An aspartate, lying on a helix close to other acidic residues, marks the site that a nanobody is modelled to occupy on a tetratricopeptide repeat protein from Cyanophyceae. Every structure here is computed, and every effect reflects how a prediction rates the interface; nothing is measured.

Target: IEDYNQAIRLDSNYALAYNNRGIARHDLGDLEAAIEDYNQAIRLDSNYAHAYYNRGIAYRQLGEKAKALDSFRQAATLYQQQGRTEDYQDARNRIRELQE

Starting nanobody: QVQLVESGGGLVQAGGSLRLACIASGRTEYIYAMAWFRQAPGKEREFVAAIRWSSGSTYYGESVKGRFTISRDNAKNTVYLQMNRLKPEDTAVYFCAARWLPGRGPDDPRGYQFWGQGTQVTVSS

Computed backbone of the complex, before any changes:
């Protein structure tokens, strides 16, 4: 049980690491590479809501409105489930802005 | 891209007050949070304060809690730092920063994508 719990924590750390590398690639303007890292973070931890949010920002910058909306909606759902009210509101704001 | 312009720095006597402002322009609709950092000569950049843009939630470095207040005016795309009971140790260049992307903590400079040029604050004895 403890070995399994440690493996889960390592997977969560890997997801965080991919999200943070995605942020760095995003800052450099390499939006496709950033999205690849956000997607990897999501594969490692499908409940890591920040990766969906950050992917939504990248898709919006690329002009991919439908993919951005989908990403923000997934982030909003997870933030709400996790009790992250401020982040949930940010995600809802991004959705509203795209629909206006 | 977001451009940040700081103002309000200067020379002040110990015990005095200053108010810094930072005006954001460009793609400000993506702003997740804004912050102030400072750097004294020969020292590492130090976190001062951050504010979540939509909610107004605030975070402070331990050395400034109770003395500094961060606030925002969303209509003007401006963040402020009210600095009270200033000490010589507060002497530094103060940088405004903004971020679009969550993940890193509010006190981690690597989490901020956009930075101002800085404004000098000098507190004399």

Numbering is sequential along each chain, with no antibody scheme applied. The aspartate is target Asp90, which, like nearby Glu86 and Asp87, forms a salt bridge with Arg52 in the nanobody's CDR2. CDR1 reaches target Arg60, and CDR3 lies across the helices bearing target Ile23, Asn54 and Ile57. Each mutant is made from, and compared with, the working design, the best nanobody up to that point.

The mutation p.Gly103Thr replaces a CDR3 glycine that grazes target Leu16, Asn19, Asn20, Tyr48 and His50. Carrying it, the complex is predicted to be far less stable. No reliable binding arrangement emerges. The loop may have no room for a branched side chain, or may need a backbone shape that glycine adopts most easily.

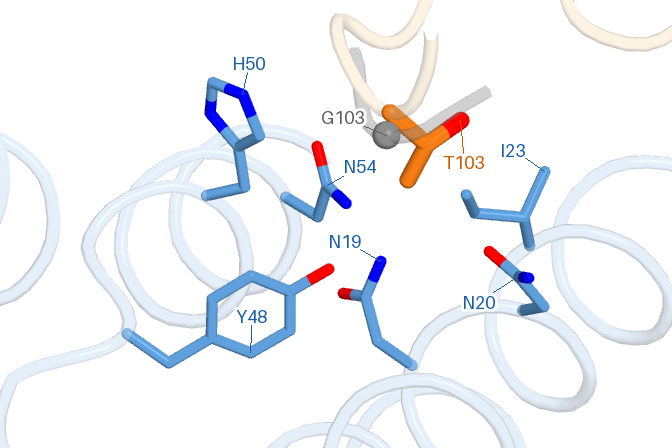
The p.Gly103Thr site near target Asn19, Tyr48 and His50, with the old side chain gray, the new one orange and target residues blue. Throughout, dashed lines are the polar contacts of just the one model drawn; the text goes by what most predictions agree on, which may be fewer bonds.

In p.Ser55Tyr + p.Pro102Ala, the CDR2 serine starts out hydrogen-bonded to target Glu86, while the CDR3 proline rests against target His50, Tyr53 and Asn54. Predicted binding moves upward, and this becomes the working design. Tyr55 spreads over target Thr85 and Glu86; Ala102 keeps the His50 contact and proline's backbone hydrogen bond to Asn54. The ring's broader surface may help, but the two mutations cannot be credited separately.

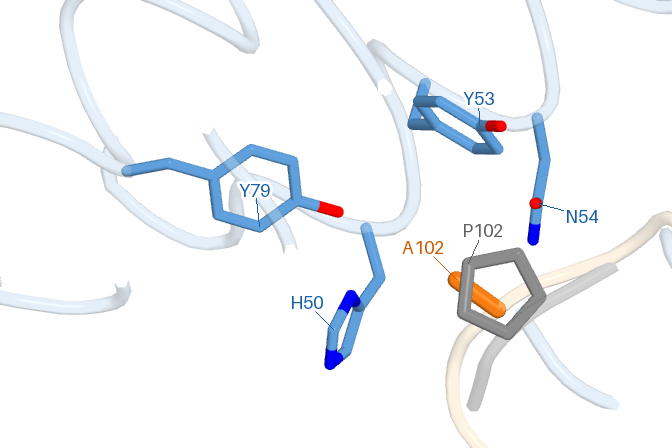
The p.Pro102Ala site with target His50, Tyr53 and Asn54.

With p.Ser54Ala, CDR2 gives up a serine that touches target Gln89 and hydrogen-bonds to Asp90. The mutation appears highly detrimental to predicted binding, and the nanobody cannot be placed with confidence. Since alanine lacks only the hydroxyl, the bond to the aspartate is probably an anchor.

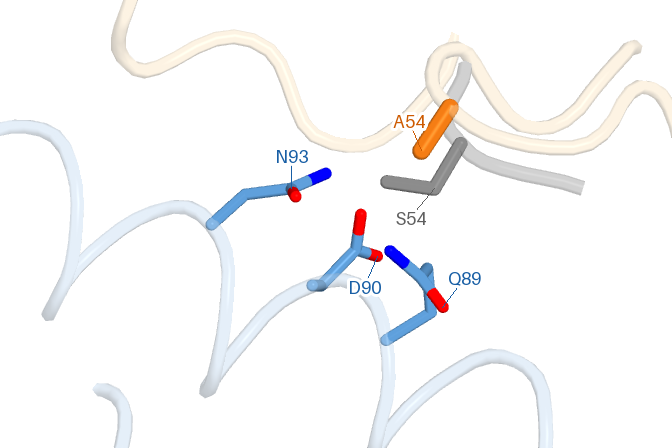
The p.Ser54Ala mutant laid onto the earlier pose, beside target Gln89, Asp90 and Asn93.

The mutant p.Glu29Asp + p.Ser54Thr + p.Gly103Val alters the same serine and glycine, plus a CDR1 glutamate that touches target Glu97 and bonds through its backbone to Arg94. Its complex is expected to form far less readily. No dependable pose results. Valine is branched like the threonine tried at 103 and might suffice to explain this, though it is not isolated.

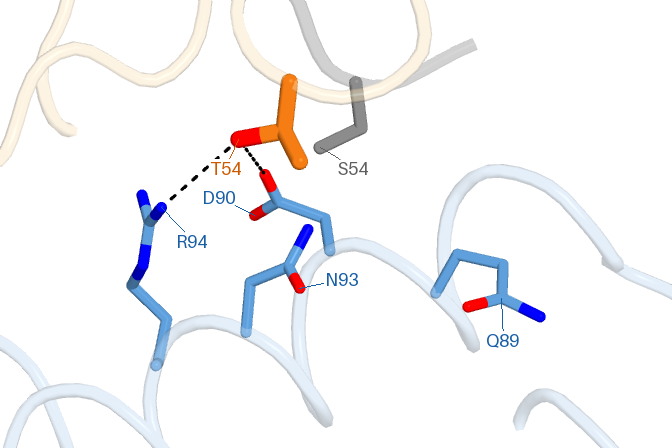
The p.Ser54Thr site with target Gln89, Asp90 and Asn93.

In CDR3, p.Arg104Asn shortens a side chain that leans on target Asn20. Relative to the working design, the mutation seems to disfavor complex formation in the model. Asn104 only brushes target Asn20 and Ile23, suggesting that the position needs more reach.

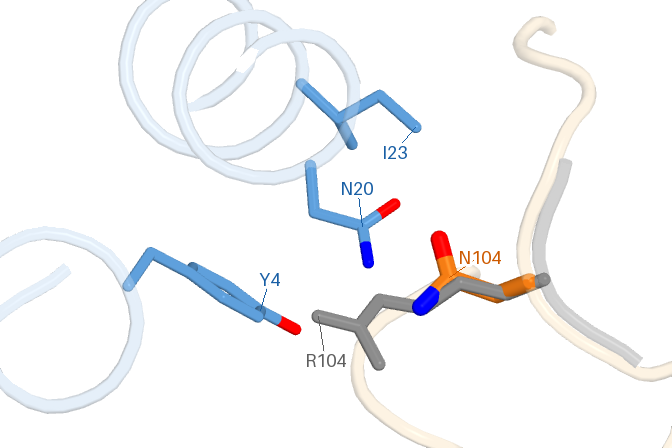
The p.Arg104Asn site with target Asn20 and Ile23.

The combination p.Tyr30Arg + p.Tyr55Ser + p.Leu101Tyr replaces a CDR1 tyrosine hydrogen-bonded to target Arg60, the ring over target Thr85 and Glu86, and a CDR3 leucine seated among target Ile23, His26, Asn54 and Ile57. The predicted interaction is severely undermined, leaving no credible pose. Repulsion between arginines, lost ring contact and crowding at 101 are all possible causes.

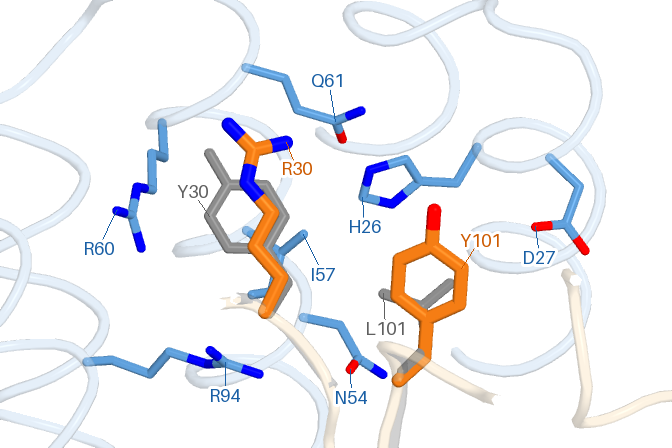
The p.Leu101Tyr and p.Tyr30Arg sites with target His26, Asn54, Ile57 and Arg60.

The mutation p.Tyr32Ile removes a CDR1 ring that lies against target Tyr53 and hydrogen-bonds to Asp87. The modelled complex appears more stable, and the mutation joins the working design. Ile32 sits against target Asp90, while binder Gln113 slips away from target Asp27. A compact side chain may fit better here, although the contacts alone do not explain the gain.

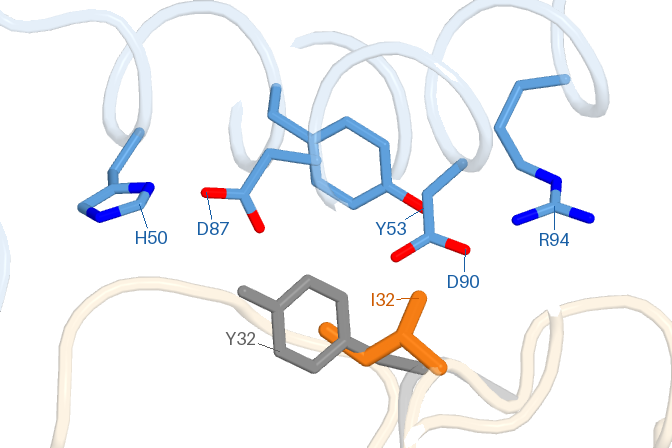
The p.Tyr32Ile site with target Tyr53, Asp87 and Asp90.

With p.Leu101Lys, a charged chain replaces the leucine among target Ile23, His26, Asn54 and Ile57. Per the model, binding moves sharply downward, and no trustworthy pose remains. Burying a charge between isoleucines is probably costly, as is giving up leucine's fit.

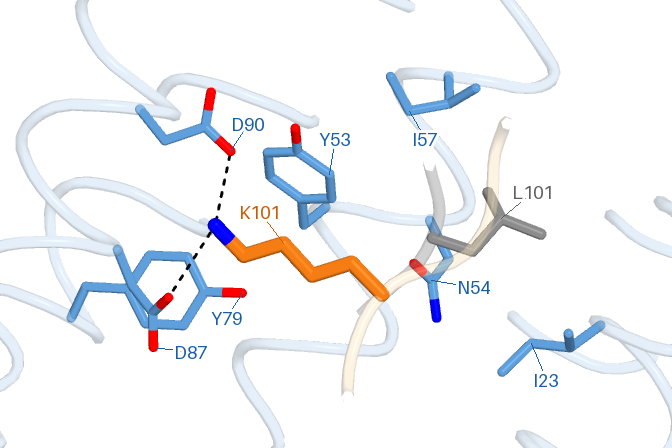
The p.Leu101Lys site with target Ile23, Asn54 and Ile57.

The mutation p.Tyr30Phe takes the hydroxyl from a tyrosine that hydrogen-bonds to target Arg60 and lies against Arg60 and Arg94. It appears inconsequential for predicted binding and is not adopted. Phe30 keeps touching both arginines and adds target Ile57, so the ring seems to matter more than the hydrogen bond.

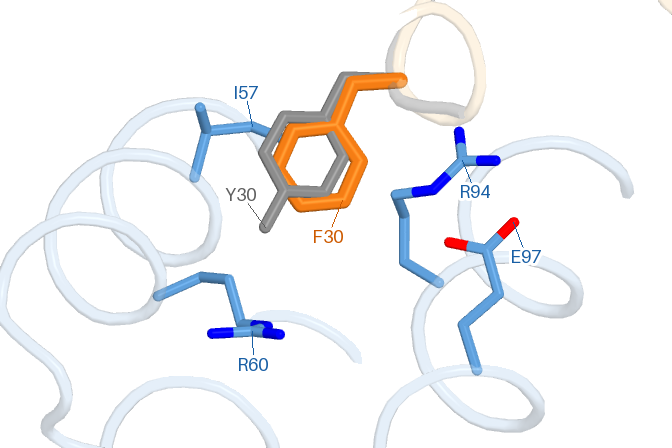
The p.Tyr30Phe site with target Ile57, Arg60 and Arg94.

In p.Glu29Lys + p.Ala102Pro + p.Arg104Gly, the outgoing residues contact target Arg94, His50 and Asn54, and Asn20, respectively. The complex is expected to form much less readily. Lys29 keeps the backbone bond to Arg94 and touches target Glu97, and Pro102 regains its original contacts, but Gly104 holds nothing steadily. Emptying position 104 is a plausible cause, given the asparagine result, though the other mutations may contribute.

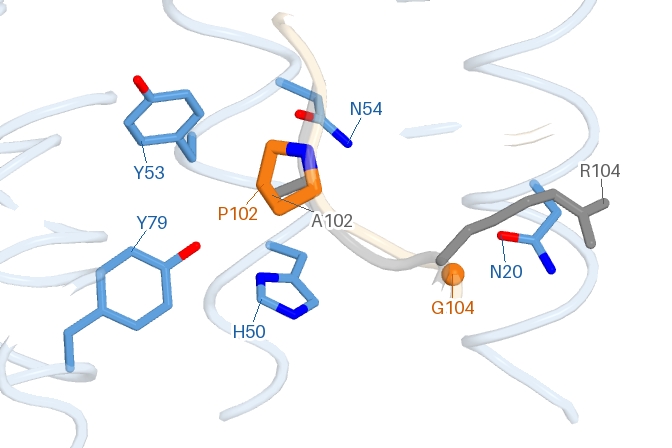
The p.Ala102Pro and p.Arg104Gly sites with target Asn20, His50, Tyr53 and Asn54.

The mutant p.Glu29Pro + p.Tyr30Arg + p.Tyr55Phe changes the residues facing target Arg94, Arg60, and Thr85 and Glu86. In the prediction it strongly disfavors complex formation. The nanobody shifts: Pro29 and Phe55 find no lasting partner, Arg30 merely skims target Asn93, and binder Trp100 leaves target Gln61. Proline may distort CDR1, and Arg30 may be repelled by the target's arginines, but the shift obscures individual effects.

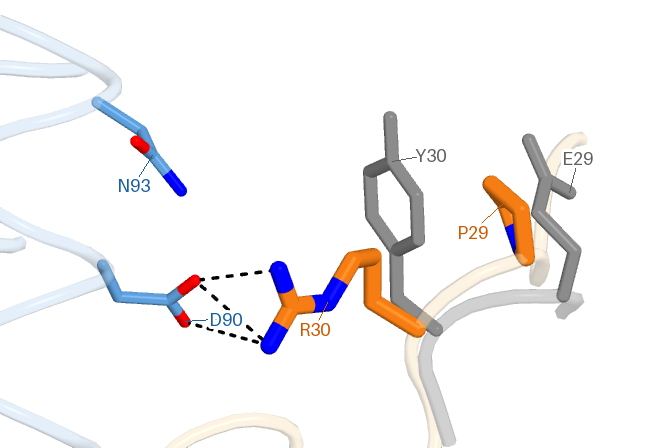
The p.Tyr30Arg and p.Glu29Pro sites near target Asp90 and Asn93, with the old binder laid onto the new pose.

The combination p.Tyr30Phe + p.Arg104Tyr + p.Gln113Ala replaces the tyrosine on target Arg60, the arginine on target Asn20, and a CDR3 glutamine loosely touching target Ile23 and Asp27. The computed interaction is reinforced, and all three enter the working design. Phe30 meets Ile57 and Arg60, Tyr104 covers Asn20 and Ile23, and Ala113 settles against Asp27. Since p.Tyr30Phe was neutral alone, the gain probably involves CDR3, perhaps through the wider coverage of Tyr104.

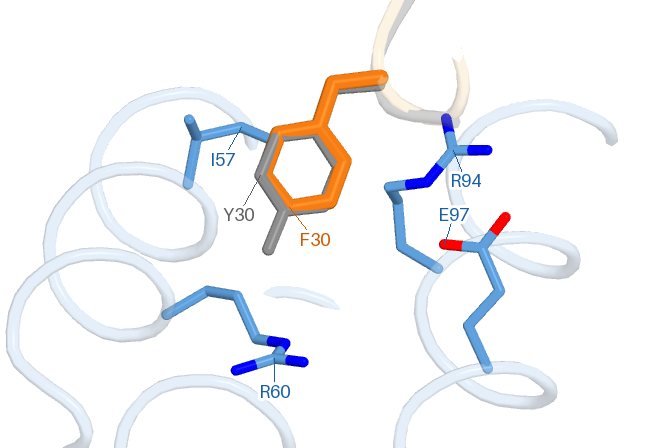
The p.Tyr30Phe site with target Ile57, Arg60 and Arg94.

The mutation p.Leu101Gly deletes the side chain lodged among target Ile23, His26, Asn54 and Ile57. The modelled complex appears far less stable. Gly101 hardly reaches Ile23 and Asn54, and binder Trp100 trades target Gln61 for His26, Asp27 and Ile57. That rearrangement evidently cannot replace leucine's nonpolar filling.

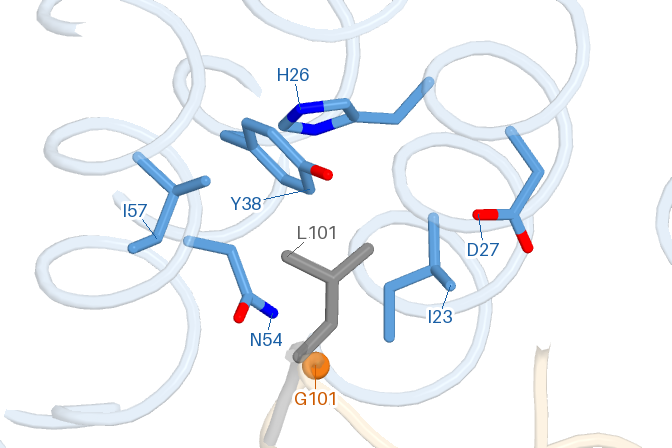
The p.Leu101Gly site with target Ile23, His26, Asn54 and Ile57.

In p.Trp100His + p.Ala113Arg, the outgoing CDR3 residues rest on target Gln61 and Asp27, respectively. Predicted binding moves downward. His100 hydrogen-bonds to the aspartate and Arg113 to its backbone, while binder Tyr55 loses a contact with target Gln89. Polar bonds that compete with water may not repay the loss of tryptophan's large surface, though neither mutation is tested alone.

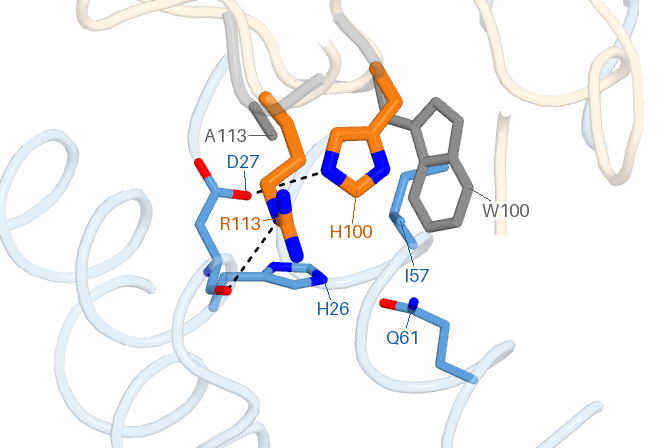
The p.Trp100His and p.Ala113Arg sites with target Asp27 and Gln61.

With p.Ser57Arg, CDR2 exchanges a serine hydrogen-bonded to target Glu86. The mutation appears to make no real difference to predicted binding, and the serine stays. Arg57 forms a salt bridge with Glu86, but the backbones of binder Tyr55 and Gly56 lose their bonds to it. Gain and loss may cancel.

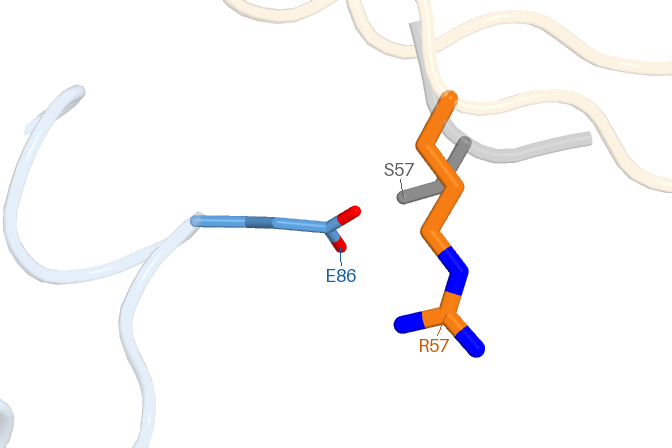
The p.Ser57Arg site with target Glu86.

The mutation p.Gly103Ala adds a methyl where glycine skirts target Asn19, Tyr48 and His50. The complex is expected to form less readily. Ala103 makes only glancing contacts, and CDR2 rearranges, with binder Tyr55 losing target Gln89 and its backbone bond to Glu86 as other polar bonds appear. The loss is milder than with threonine, consistent with a tight space that penalizes bulk.

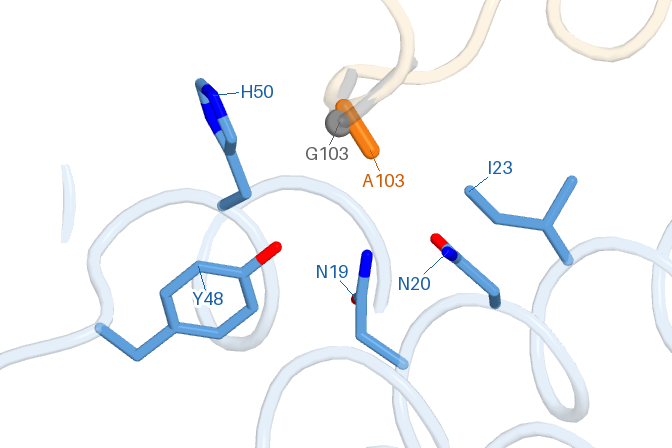
The p.Gly103Ala site with target Asn19, Asn20, Tyr48 and His50.

The mutant p.Glu29Tyr + p.Tyr55Thr + p.Tyr104Ala replaces the glutamate bonded to target Arg94, the ring across target Thr85, Glu86 and Gln89, and the ring on target Asn20 and Ile23. It seems to weigh heavily against complex formation in the model. Tyr29 turns to target Arg60, Thr55 keeps only Gln89, and Ala104 has no stable partner. Losing both broad ring contacts is a likely explanation.

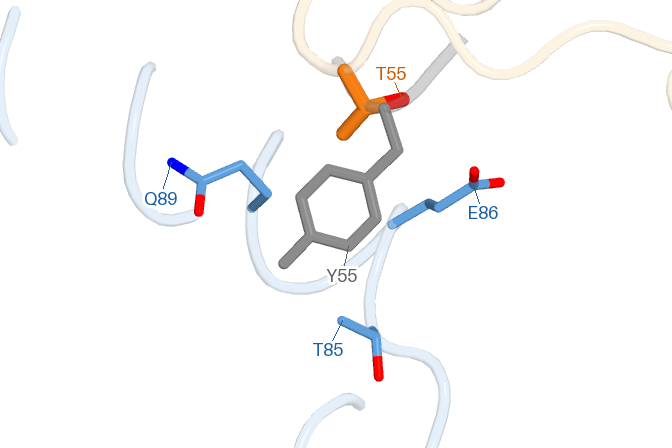
The p.Tyr55Thr site with target Thr85, Glu86 and Gln89.

In p.Phe30Thr + p.Ser54Thr + p.Ser57Ala, the binder changes the ring on target Ile57 and Arg60 and the serines bonded to target Asp90 and Glu86. The predicted interaction is undermined. Thr30 and Ala57 scarcely reach their partners, whereas Thr54 preserves the Asp90 bond. Threonine can therefore supply the hydroxyl at 54, and the loss may lie with the other two mutations.

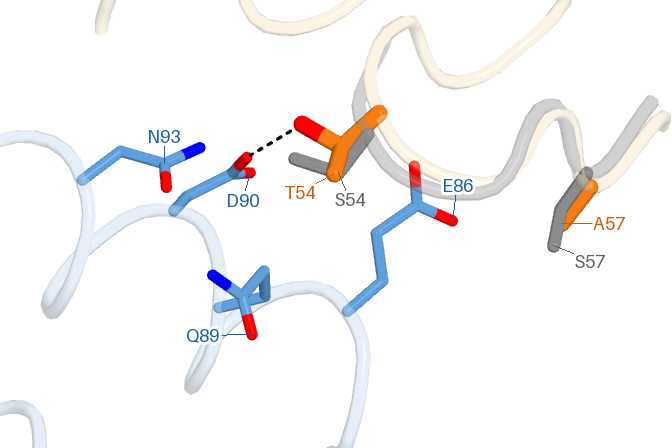
The p.Ser54Thr and p.Ser57Ala sites with target Glu86, Gln89 and Asp90.

The combination p.Phe30Gln + p.Ser54His + p.Leu101Phe alters that same ring, the serine on target Asp90 and the leucine between target Ile23 and Ile57. The modelled complex appears much less stable. Gln30 and His54 make only faint contacts, while Phe101 retains all of leucine's partners. The lost Asp90 bond may be largely responsible, leaving the effect of phenylalanine at 101 uncertain.

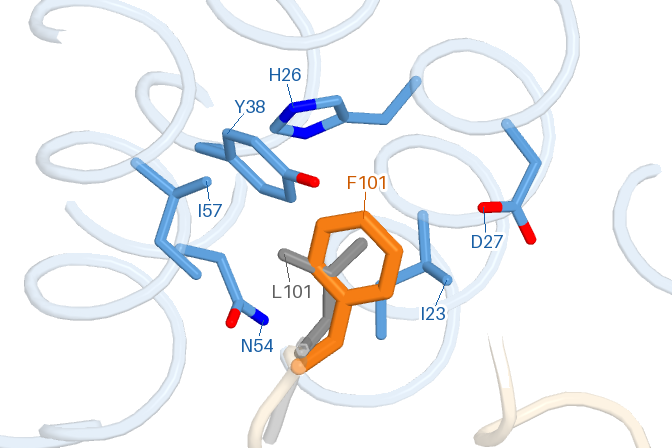
The p.Leu101Phe site with target Ile23, His26, Asn54 and Ile57.

The best design overall carries p.Tyr30Phe + p.Tyr32Ile + p.Ser55Tyr + p.Pro102Ala + p.Arg104Tyr + p.Gln113Ala. It has a confidently modelled interface and is predicted to bind far better than the starting nanobody.

Its sequence: QVQLVESGGGLVQAGGSLRLACIASGRTEFIIAMAWFRQAPGKEREFVAAIRWSYGSTYYGESVKGRFTISRDNAKNTVYLQMNRLKPEDTAVYFCAARWLAGYGPDDPRGYAFWGQGTQVTVSS

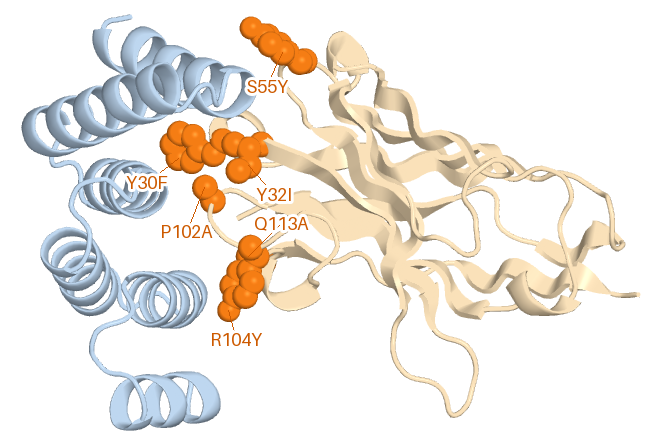
The whole final complex, target pale blue and binder pale orange, with side chains that differ from the start as orange spheres.

For this target, the predictions favor a small hydroxyl-bearing residue at binder position 54 to bond with target Asp90, leucine at 101 between target Ile23 and Ile57, and glycine at 103. Binder Arg52, never varied, pairs with the acidic patch throughout the successive working designs. Around these, the favored designs place aromatic rings at 30 against target Arg60, at 55 over target Thr85 to Gln89, at 100 against target Gln61 and at 104 over target Asn20 and Ile23, although much of that evidence comes from combined mutations. Isoleucine is preferred to tyrosine at 32, and alanine is accommodated at 102 and 113.

The predictions argue against a charge or a void at 101, added bulk at 103, loss of the hydroxyl at 54 and short side chains at 104; arginine at 30 is also suspect. They give little reason to add a hydrogen bond or salt bridge that displaces a contact already in place.